Client: The target is prefoldin subunit 6: MAEQIQKKLQGELEKYQQLQKDLSRAVAARQKLEAQLTENNIVKEELELLDATNTIFKLMGPVLVKQEMEEAKGTVGKRLEYITGEIKRYEQQMQELERRSEQQRETLGRLQQELQRGQGKG

The starting nanobody is: DVQLQASGGGSVQAGGSLRLSCVASQNIDSFLVMGWYRQVPGSQRERVALILRKIATIAGSVEGRFTISRDNAKNSIYLQMNNLKPEDSAVYYCRAKNAAAYWGQGTQVTVSS

Co-folded model of the target and the binder:
Amino acid sequence: MAEQIQKKLQGELEKYQQLQKDLSRAVAARQKLEAQLTENNIVKEELELLDATNTIFKLMGPVLVKQEMEEAKGTVGKRLEYITGEIKRYEQQMQELERRSEQQRETLGRLQQELQRGQGKG
Amino acid sequence: DVQLQASGGGSVQAGGSLRLSCVASQNIDSFLVMGWYRQVPGSQRERVALILRKIATIAGSVEGRFTISRDNAKNSIYLQMNNLKPEDSAVYYCRAKNAAAYWGQGTQVTVSS
């Protein structure tokens, strides 16, 4: 009984440690995306200051390819939508990982208590 | 402290060419927007050409005559000005922007007819 509880405790601790690693990775990924969001908003704001007489080019290596103003703005807008969606996805993932981590802490607590009772039989 | 040093101005006859250079004191990858503006006395600064990530913009008044380029290894941007006209005469300023905007010292371009 105590050996079975110890093996289960070890397994559940490994699950908790994996949840903490996954959470750390999600936090880092969101932080990178938030920096990208700020940068892309600055670029969008600069494009919005341009009047209709400006010619837009896409840099493709050493070559400049003419591009329509609305297409360039649309590309930046789509990138902003993607980044925003990814931030929300990671926020949801972080919330779920935090919830599972709390549940795992409760499971570890119960198993530790059961181990103490099994060893003491008192 | 960001410093931008513009050079390459001078006097040229109409139809001529000049190449402006702007050297930054730090890695230009840290800027989201870089480019060139120009100003004649009594007027507001006019946007001439920008580089924003993988996009370049050229003002309509100089389209087909001016090009902008970037050399990350030299921390520089350039404005190649061809087929210059007297109305291109101005002080040309380099600008770099991330969260804040930084201006270089101007370089005078004078085009005589």
């Amino acid at each position: 009984m105590a050996e079975q509880i110890q093996k289960k405790l070890q397994g559940e601790l490994e699950k908790y440690q994996q949840l903490q690693k996954d959470l750390s990775r999600a936090v880092a990924a969101r932080q990178k995306l938030e920096a990208q969001l700020t940068e892309n908003n600055i670029v969008k704001e600069e494009l919005e200051l341009l009047d209709a007489t400006n010619t837009i080019f896409k840099l493709m290596g050493p070559v400049l390819v003419k591009q329509e103003m609305e297409e360039a703005k649309g590309t930046v807008g789509k990138r902003l939508e993607y980044i925003t969606g990814e931030i929300k996805r990671y926020e949801q993932q972080m919330q779920e990982l935090e919830r599972r981590s709390e549940q795992q802490r409760e499971t570890l607590g119960r198993l530790q208590q059961e181990l103490q009772r099994g060893q003491g039989k008192g | 402290d960001v410093q931008l040093q513009a050079s390459g101005g001078g006097s040229v006859q109409a139809g001529g060419s000049l190449r402006l250079s702007c050297v930054a004191s730090q890695n230009i990858d840290s800027f989201l927007v870089m480019g060139w503006y120009r100003q004649v006395p009594g007027s507001q600064r006019e946007r001439v050409a920008l580089i924003l990530r993988k996009i370049a913009t050229i003002a309509g008044s100089v389209e087909g005559r001016f090009t902008i380029s970037r050399d990350n290894a030299k921390n520089s941007i350039y404005l190649q000005m061809n087929n210059l006209k007297p109305e291109d005469s101005a002080v040309y300023y380099c600008r770099a922007k991330n969260a804040a905007a930084y201006w270089g010292q101007g370089t005078q371009v004078t085009v005589s007819s």

Consultant: Every structure and effect on binding here is computed rather than measured.

Client: Numbering sequentially along each chain, is binding impaired by K54G?

Consultant: No, it's predicted to be preserved. Binder residue 54, in CDR2, makes a backbone-to-backbone hydrogen bond with target Leu59. Glycine makes it too, so the side chain seems dispensable. The starting design remains the running best.

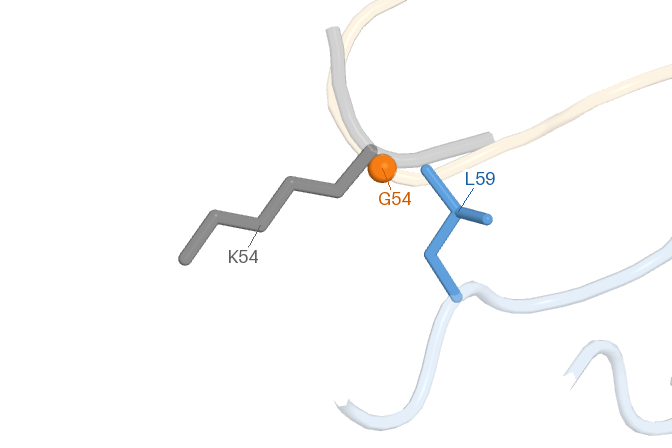
K54G beside target Leu59, with the old side chain gray, the new one orange and the target's residues blue. Each close-up shows one of several predicted models, with close polar atoms joined by dashes; a bond that most other predictions lack is treated as absent in the text.

Client: Is the A56I/K97R variant worse at binding than the running best?

Consultant: No, it's predicted to be better, and both mutations carry forward. In CDR2, binder Ile56 keeps alanine's backbone bond to target Phe57 and adds hydrophobic packing against Phe57 and Leu64. In CDR3, Arg97 keeps lysine's salt bridge to target Glu46, adds one to Glu45 and rests against Ile42. This round alone can't divide the credit.

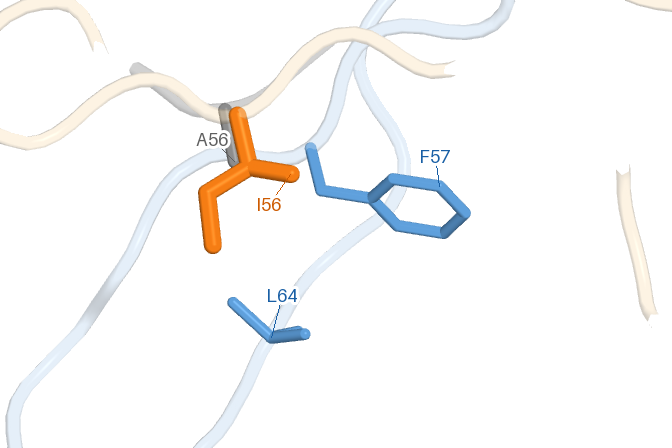
A56I with target Phe57 and Leu64.

Client: How does I58Y stack up against the running best?

Consultant: Roughly level in predicted binding, so binder Ile58 stays. Either residue at this CDR2 position pairs backbones with target Thr55 and lies against Phe57; the ring finds no new partner.

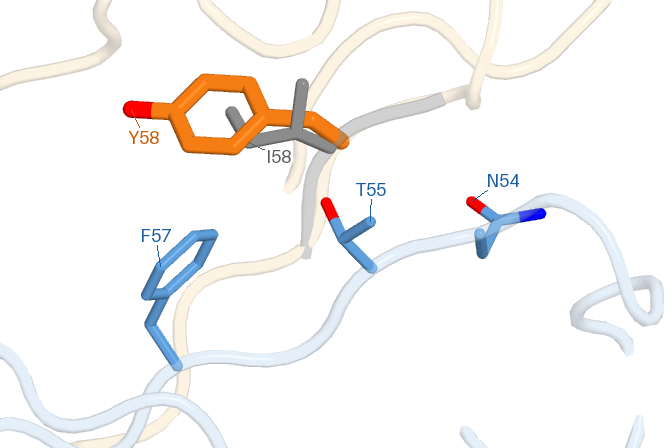
I58Y with target Asn54, Thr55 and Phe57.

Client: Consider I55N/R95A. Does it raise, lower or preserve binding?

Consultant: It lowers predicted binding and is dropped. In CDR2, binder Ile55 only grazes target Ile56 and Phe57, whereas asparagine packs against Ile56 and hydrogen-bonds to Gln67 and the Phe57 backbone. In CDR3, however, alanine removes Arg95's salt bridge to target Glu46. That loss may outweigh the new bonds, though neither mutation is isolated.

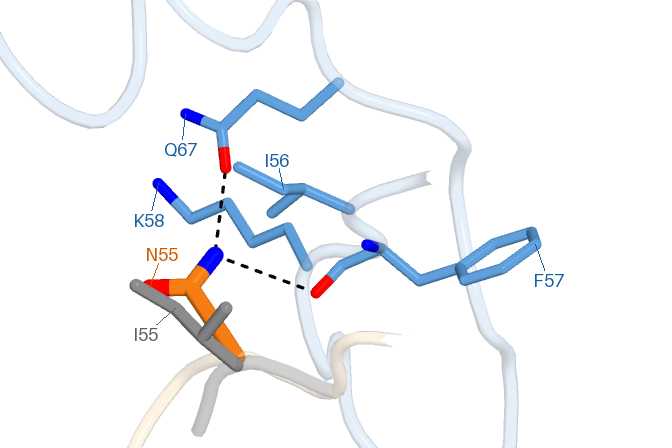
I55N with target Ile56, Phe57, Lys58 and Gln67.

Client: Is binding impaired by R53K?

Consultant: No, modelled binding is preserved, and Arg53 stays. Both positive side chains at this CDR2 position only brush target Glu39 here, so little changes.

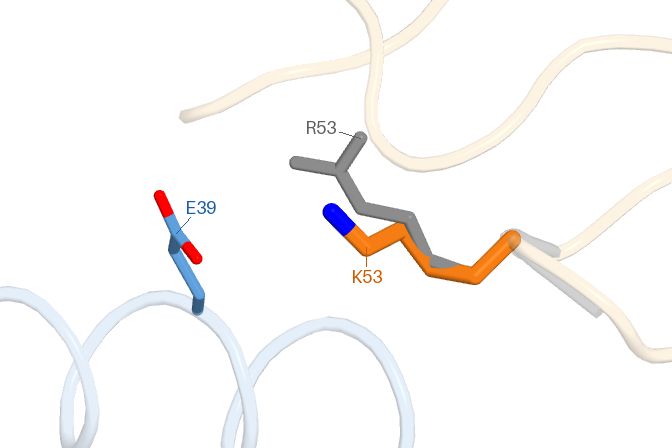
R53K with target Glu39.

Client: Is I55Y/T57N worse at binding than the running best?

Consultant: Yes, it's predicted to be worse, so neither mutation is kept. Binder Tyr55 packs against target Ile56, Lys58 and Ala72. Asn57, also in CDR2, keeps threonine's contact with target Leu50 and adds hydrogen bonds to Asn54 and the Thr55 backbone. These added contacts don't explain the decline.

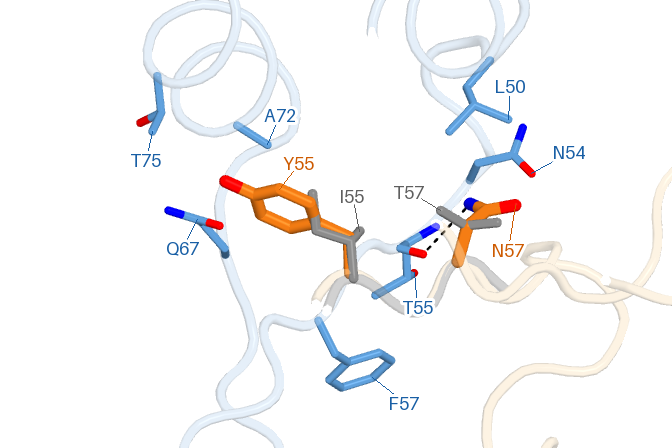
I55Y/T57N with target residues including Leu50, Asn54, Thr55 and Ala72.

Client: How does L32T stack up?

Consultant: Ahead on predicted binding, so it joins the running best. In CDR1, threonine meets target Glu39 and Ile42, just as leucine does. Elsewhere, binder Leu52, Arg53 and Thr57 gain packing against target Val43, Glu39 and Ile56 respectively, while framework Arg47 loses a hydrogen bond to the target's Leu49 backbone. A smaller side chain may let the neighboring loop settle against the target's helix.

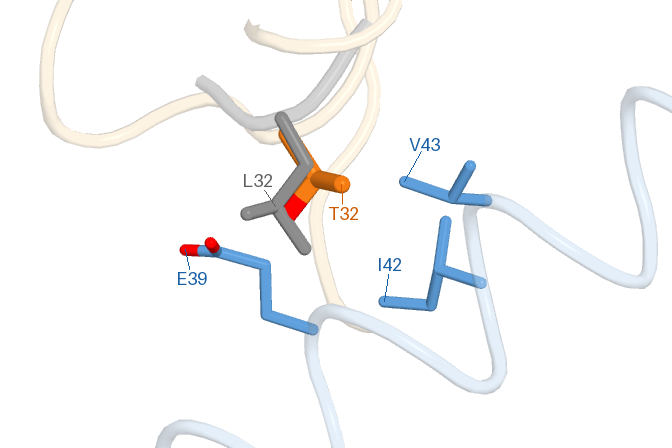
L32T with target Glu39, Ile42 and Val43.

Client: Consider I55L. Does it raise, lower or preserve binding?

Consultant: It preserves computed binding, and Ile55 stays. Leucine keeps the hydrophobic contact with target Leu47 and reaches Lys58, while binder Thr57 loses its packing against target Ile56, possibly an even trade.

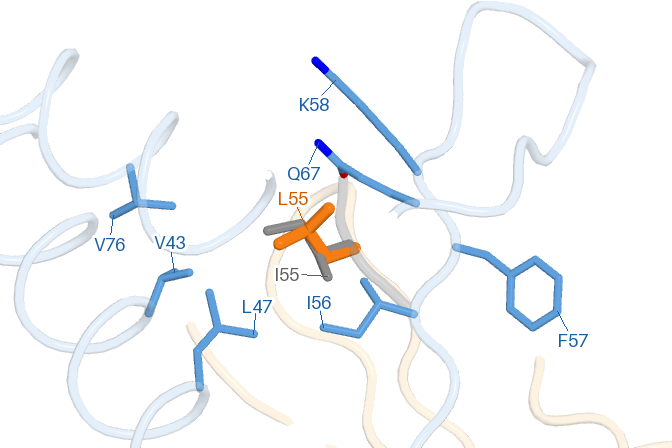
I55L with target residues including Leu47, Ile56 and Lys58.

Client: With Thr32 now in the binder, is binding impaired by I58Y?

Consultant: No, it's again predicted to be preserved, and Ile58 stays. Tyrosine retains the contacts with target Thr55 and Phe57. Binder Ile56 and Thr57 lose some packing, and framework Glu63 loses its hydrogen bond to target Thr55, without evident cost.

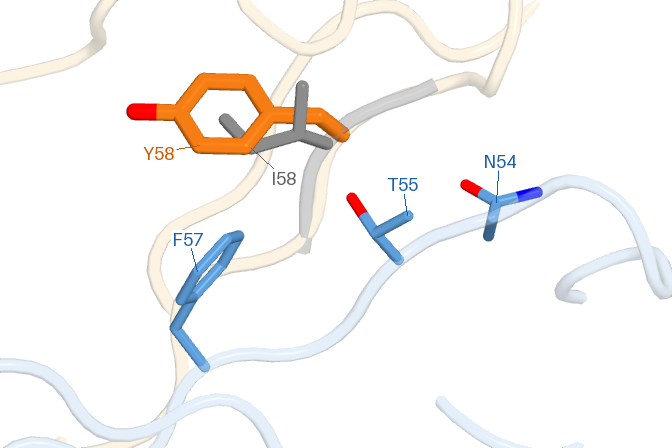
I58Y with target Asn54, Thr55 and Phe57.

Client: Is A99T worse at binding than the running best?

Consultant: No, the predictions are comparable, so Ala99 remains. This CDR3 residue skims target Ile42, and threonine adds only a glancing approach to Thr38.

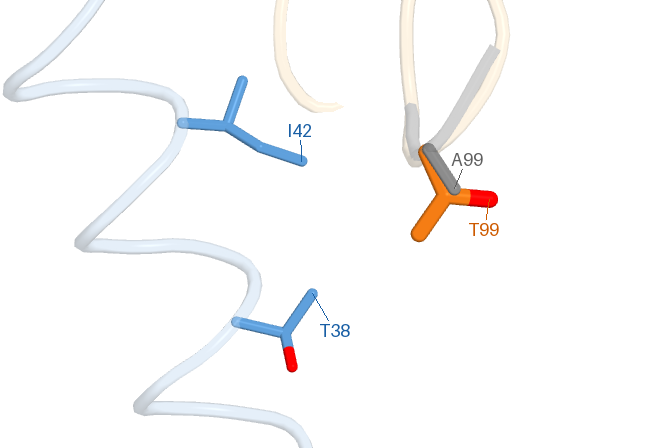
A99T with target Thr38 and Ile42.

Client: How does N98D compare with the running best?

Consultant: Roughly level in modelled binding, so Asn98 remains. Both versions of this CDR3 residue hardly reach target Ile42, so the new charge is probably too peripheral to matter.

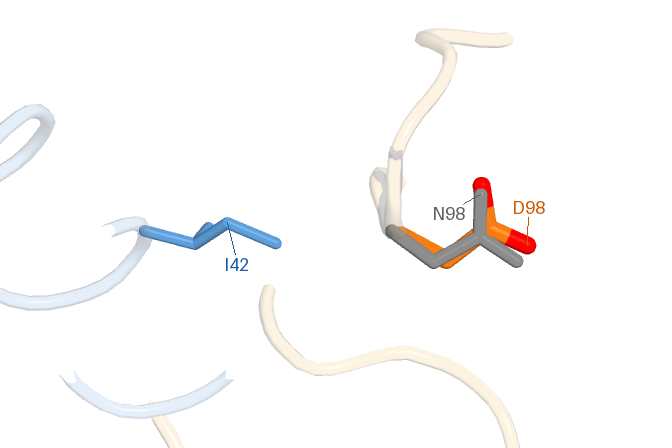
N98D with target Ile42.

Client: Consider I56A/A59I. Does binding rise, fall or hold?

Consultant: It's predicted to fall, and the pair is discarded. With alanine, binder position 56 loses its packing against target Phe57 and Leu64, along with its backbone bond to Phe57. Binder Thr57 also slips off target Ile56. CDR2 position 59 stays at the fringe, near target Asn54. Losing the hydrophobic anchor is a plausible cause, but Ala56 makes that backbone bond in the starting design, so Ile59 may contribute.

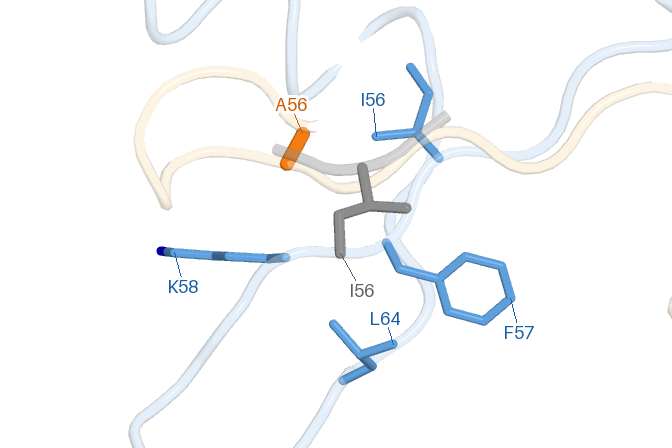
I56A with target Ile56, Phe57, Lys58 and Leu64.

Client: Is binding impaired by R97K?

Consultant: No, it's expected to hold, though Arg97 is retained. Lysine still rests against target Ile42 but lacks the salt bridges to Glu45 and Glu46, and binder Glu63 loses its hydrogen bond to target Thr55. Those bridges thus appear dispensable, which suggests that A56I supplies most of the gain from A56I/K97R.

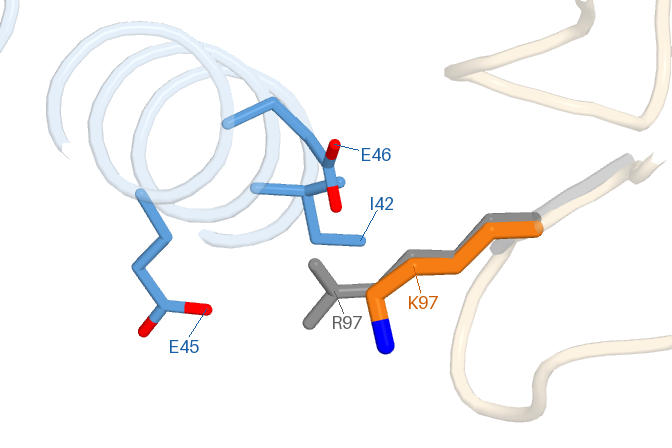
R97K with target Ile42, Glu45 and Glu46.

Client: Is K54S worse at binding than the running best?

Consultant: No, they're predicted to be comparable, and Lys54 stays. Serine keeps the backbone bond to target Leu59, as glycine does, again pointing to a main-chain role.

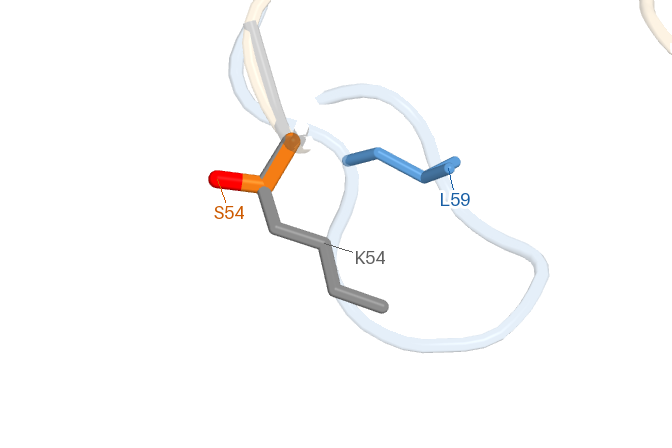
K54S with target Leu59.

Client: How does T32V stack up?

Consultant: About level in computed binding, so Thr32 stays. Valine has a similar shape and also meets target Glu39 and Ile42. Threonine's advantage over leucine therefore probably comes from its compact, beta-branched form rather than its hydroxyl.

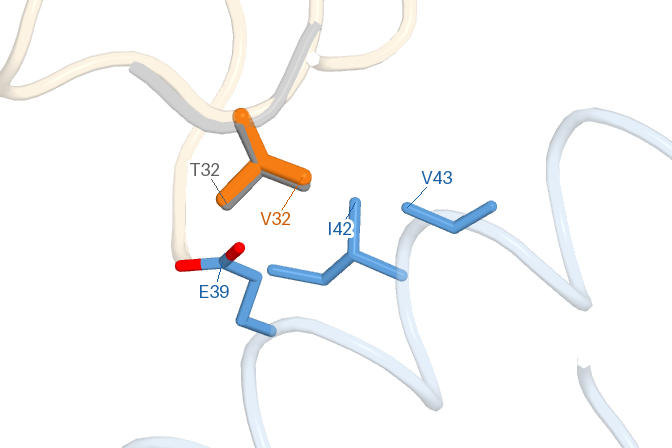
T32V with target Glu39, Ile42 and Val43.

Client: Consider L52I/R97E. Does it raise, lower or preserve binding?

Consultant: It lowers predicted binding and isn't kept. In CDR2, Leu52 contacts target Val43, Glu46 and Leu47, while isoleucine retains only Val43. Binder Glu97 still meets target Ile42, but gives up the salt bridges and puts a negative charge near Glu46. Binder Arg47 regains its bond to target Leu49, while binder Thr57 loses target Ile56. Repulsion, poorer packing or both could be responsible.

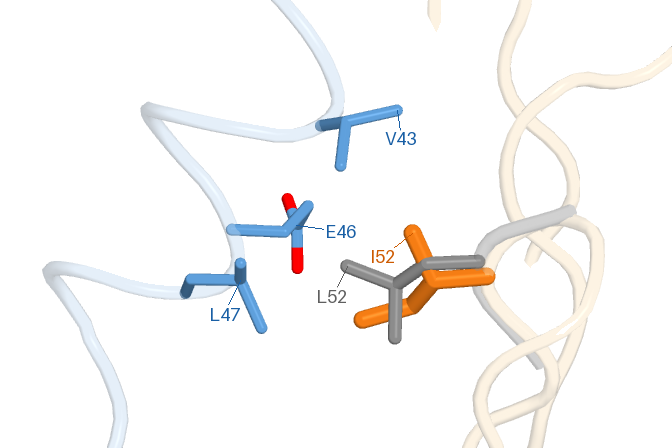
L52I with target Val43, Glu46 and Leu47.

Client: Which design comes out best overall?

Consultant: The L32T/A56I/K97R variant, which is predicted to bind better than the starting design and has a confidently modelled interface. Its sequence is: DVQLQASGGGSVQAGGSLRLSCVASQNIDSFTVMGWYRQVPGSQRERVALILRKIITIAGSVEGRFTISRDNAKNSIYLQMNNLKPEDSAVYYCRARNAAAYWGQGTQVTVSS

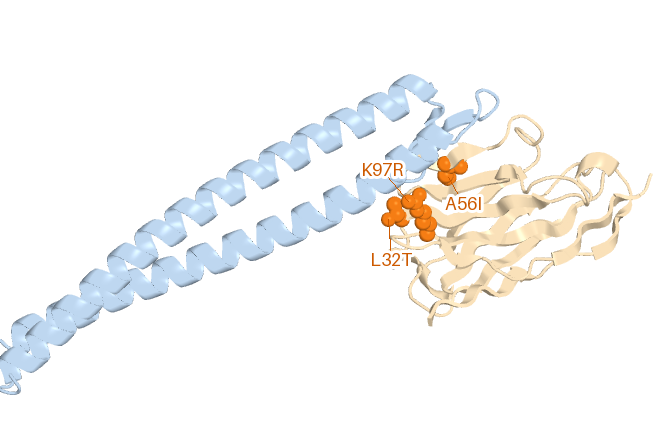
The final complex, with the target pale blue, the binder pale orange and the side chains changed by L32T/A56I/K97R as orange spheres.

Client: What does this target want from a binder?

Consultant: The predictions favor a CDR2 that runs along the target's strand, with binder residues 54, 56 and 58, plus framework Gly60, pairing backbones with target Leu59, Phe57, Thr55 and Thr53. Binder position 56 appears to benefit from a hydrophobic side chain such as isoleucine covering target Phe57 and Leu64. Binder position 54 accepts lysine, glycine or serine, 55 isoleucine or leucine, and 58 isoleucine or tyrosine.

Against the target's acidic helix, they favor compact threonine or valine at binder position 32, with Leu52 for packing, Arg95 bridging to target Glu46, and arginine or lysine at 97. The mutations at 53, 98 and 99 change little.

They disfavor I55N/R95A, I55Y/T57N, I56A/A59I and L52I/R97E. Because these are pairs, the lessons are tentative: avoid shrinking binder residue 56, removing Arg95 or placing negative charge near target Glu46, and don't assume that extra contacts mean better predicted binding.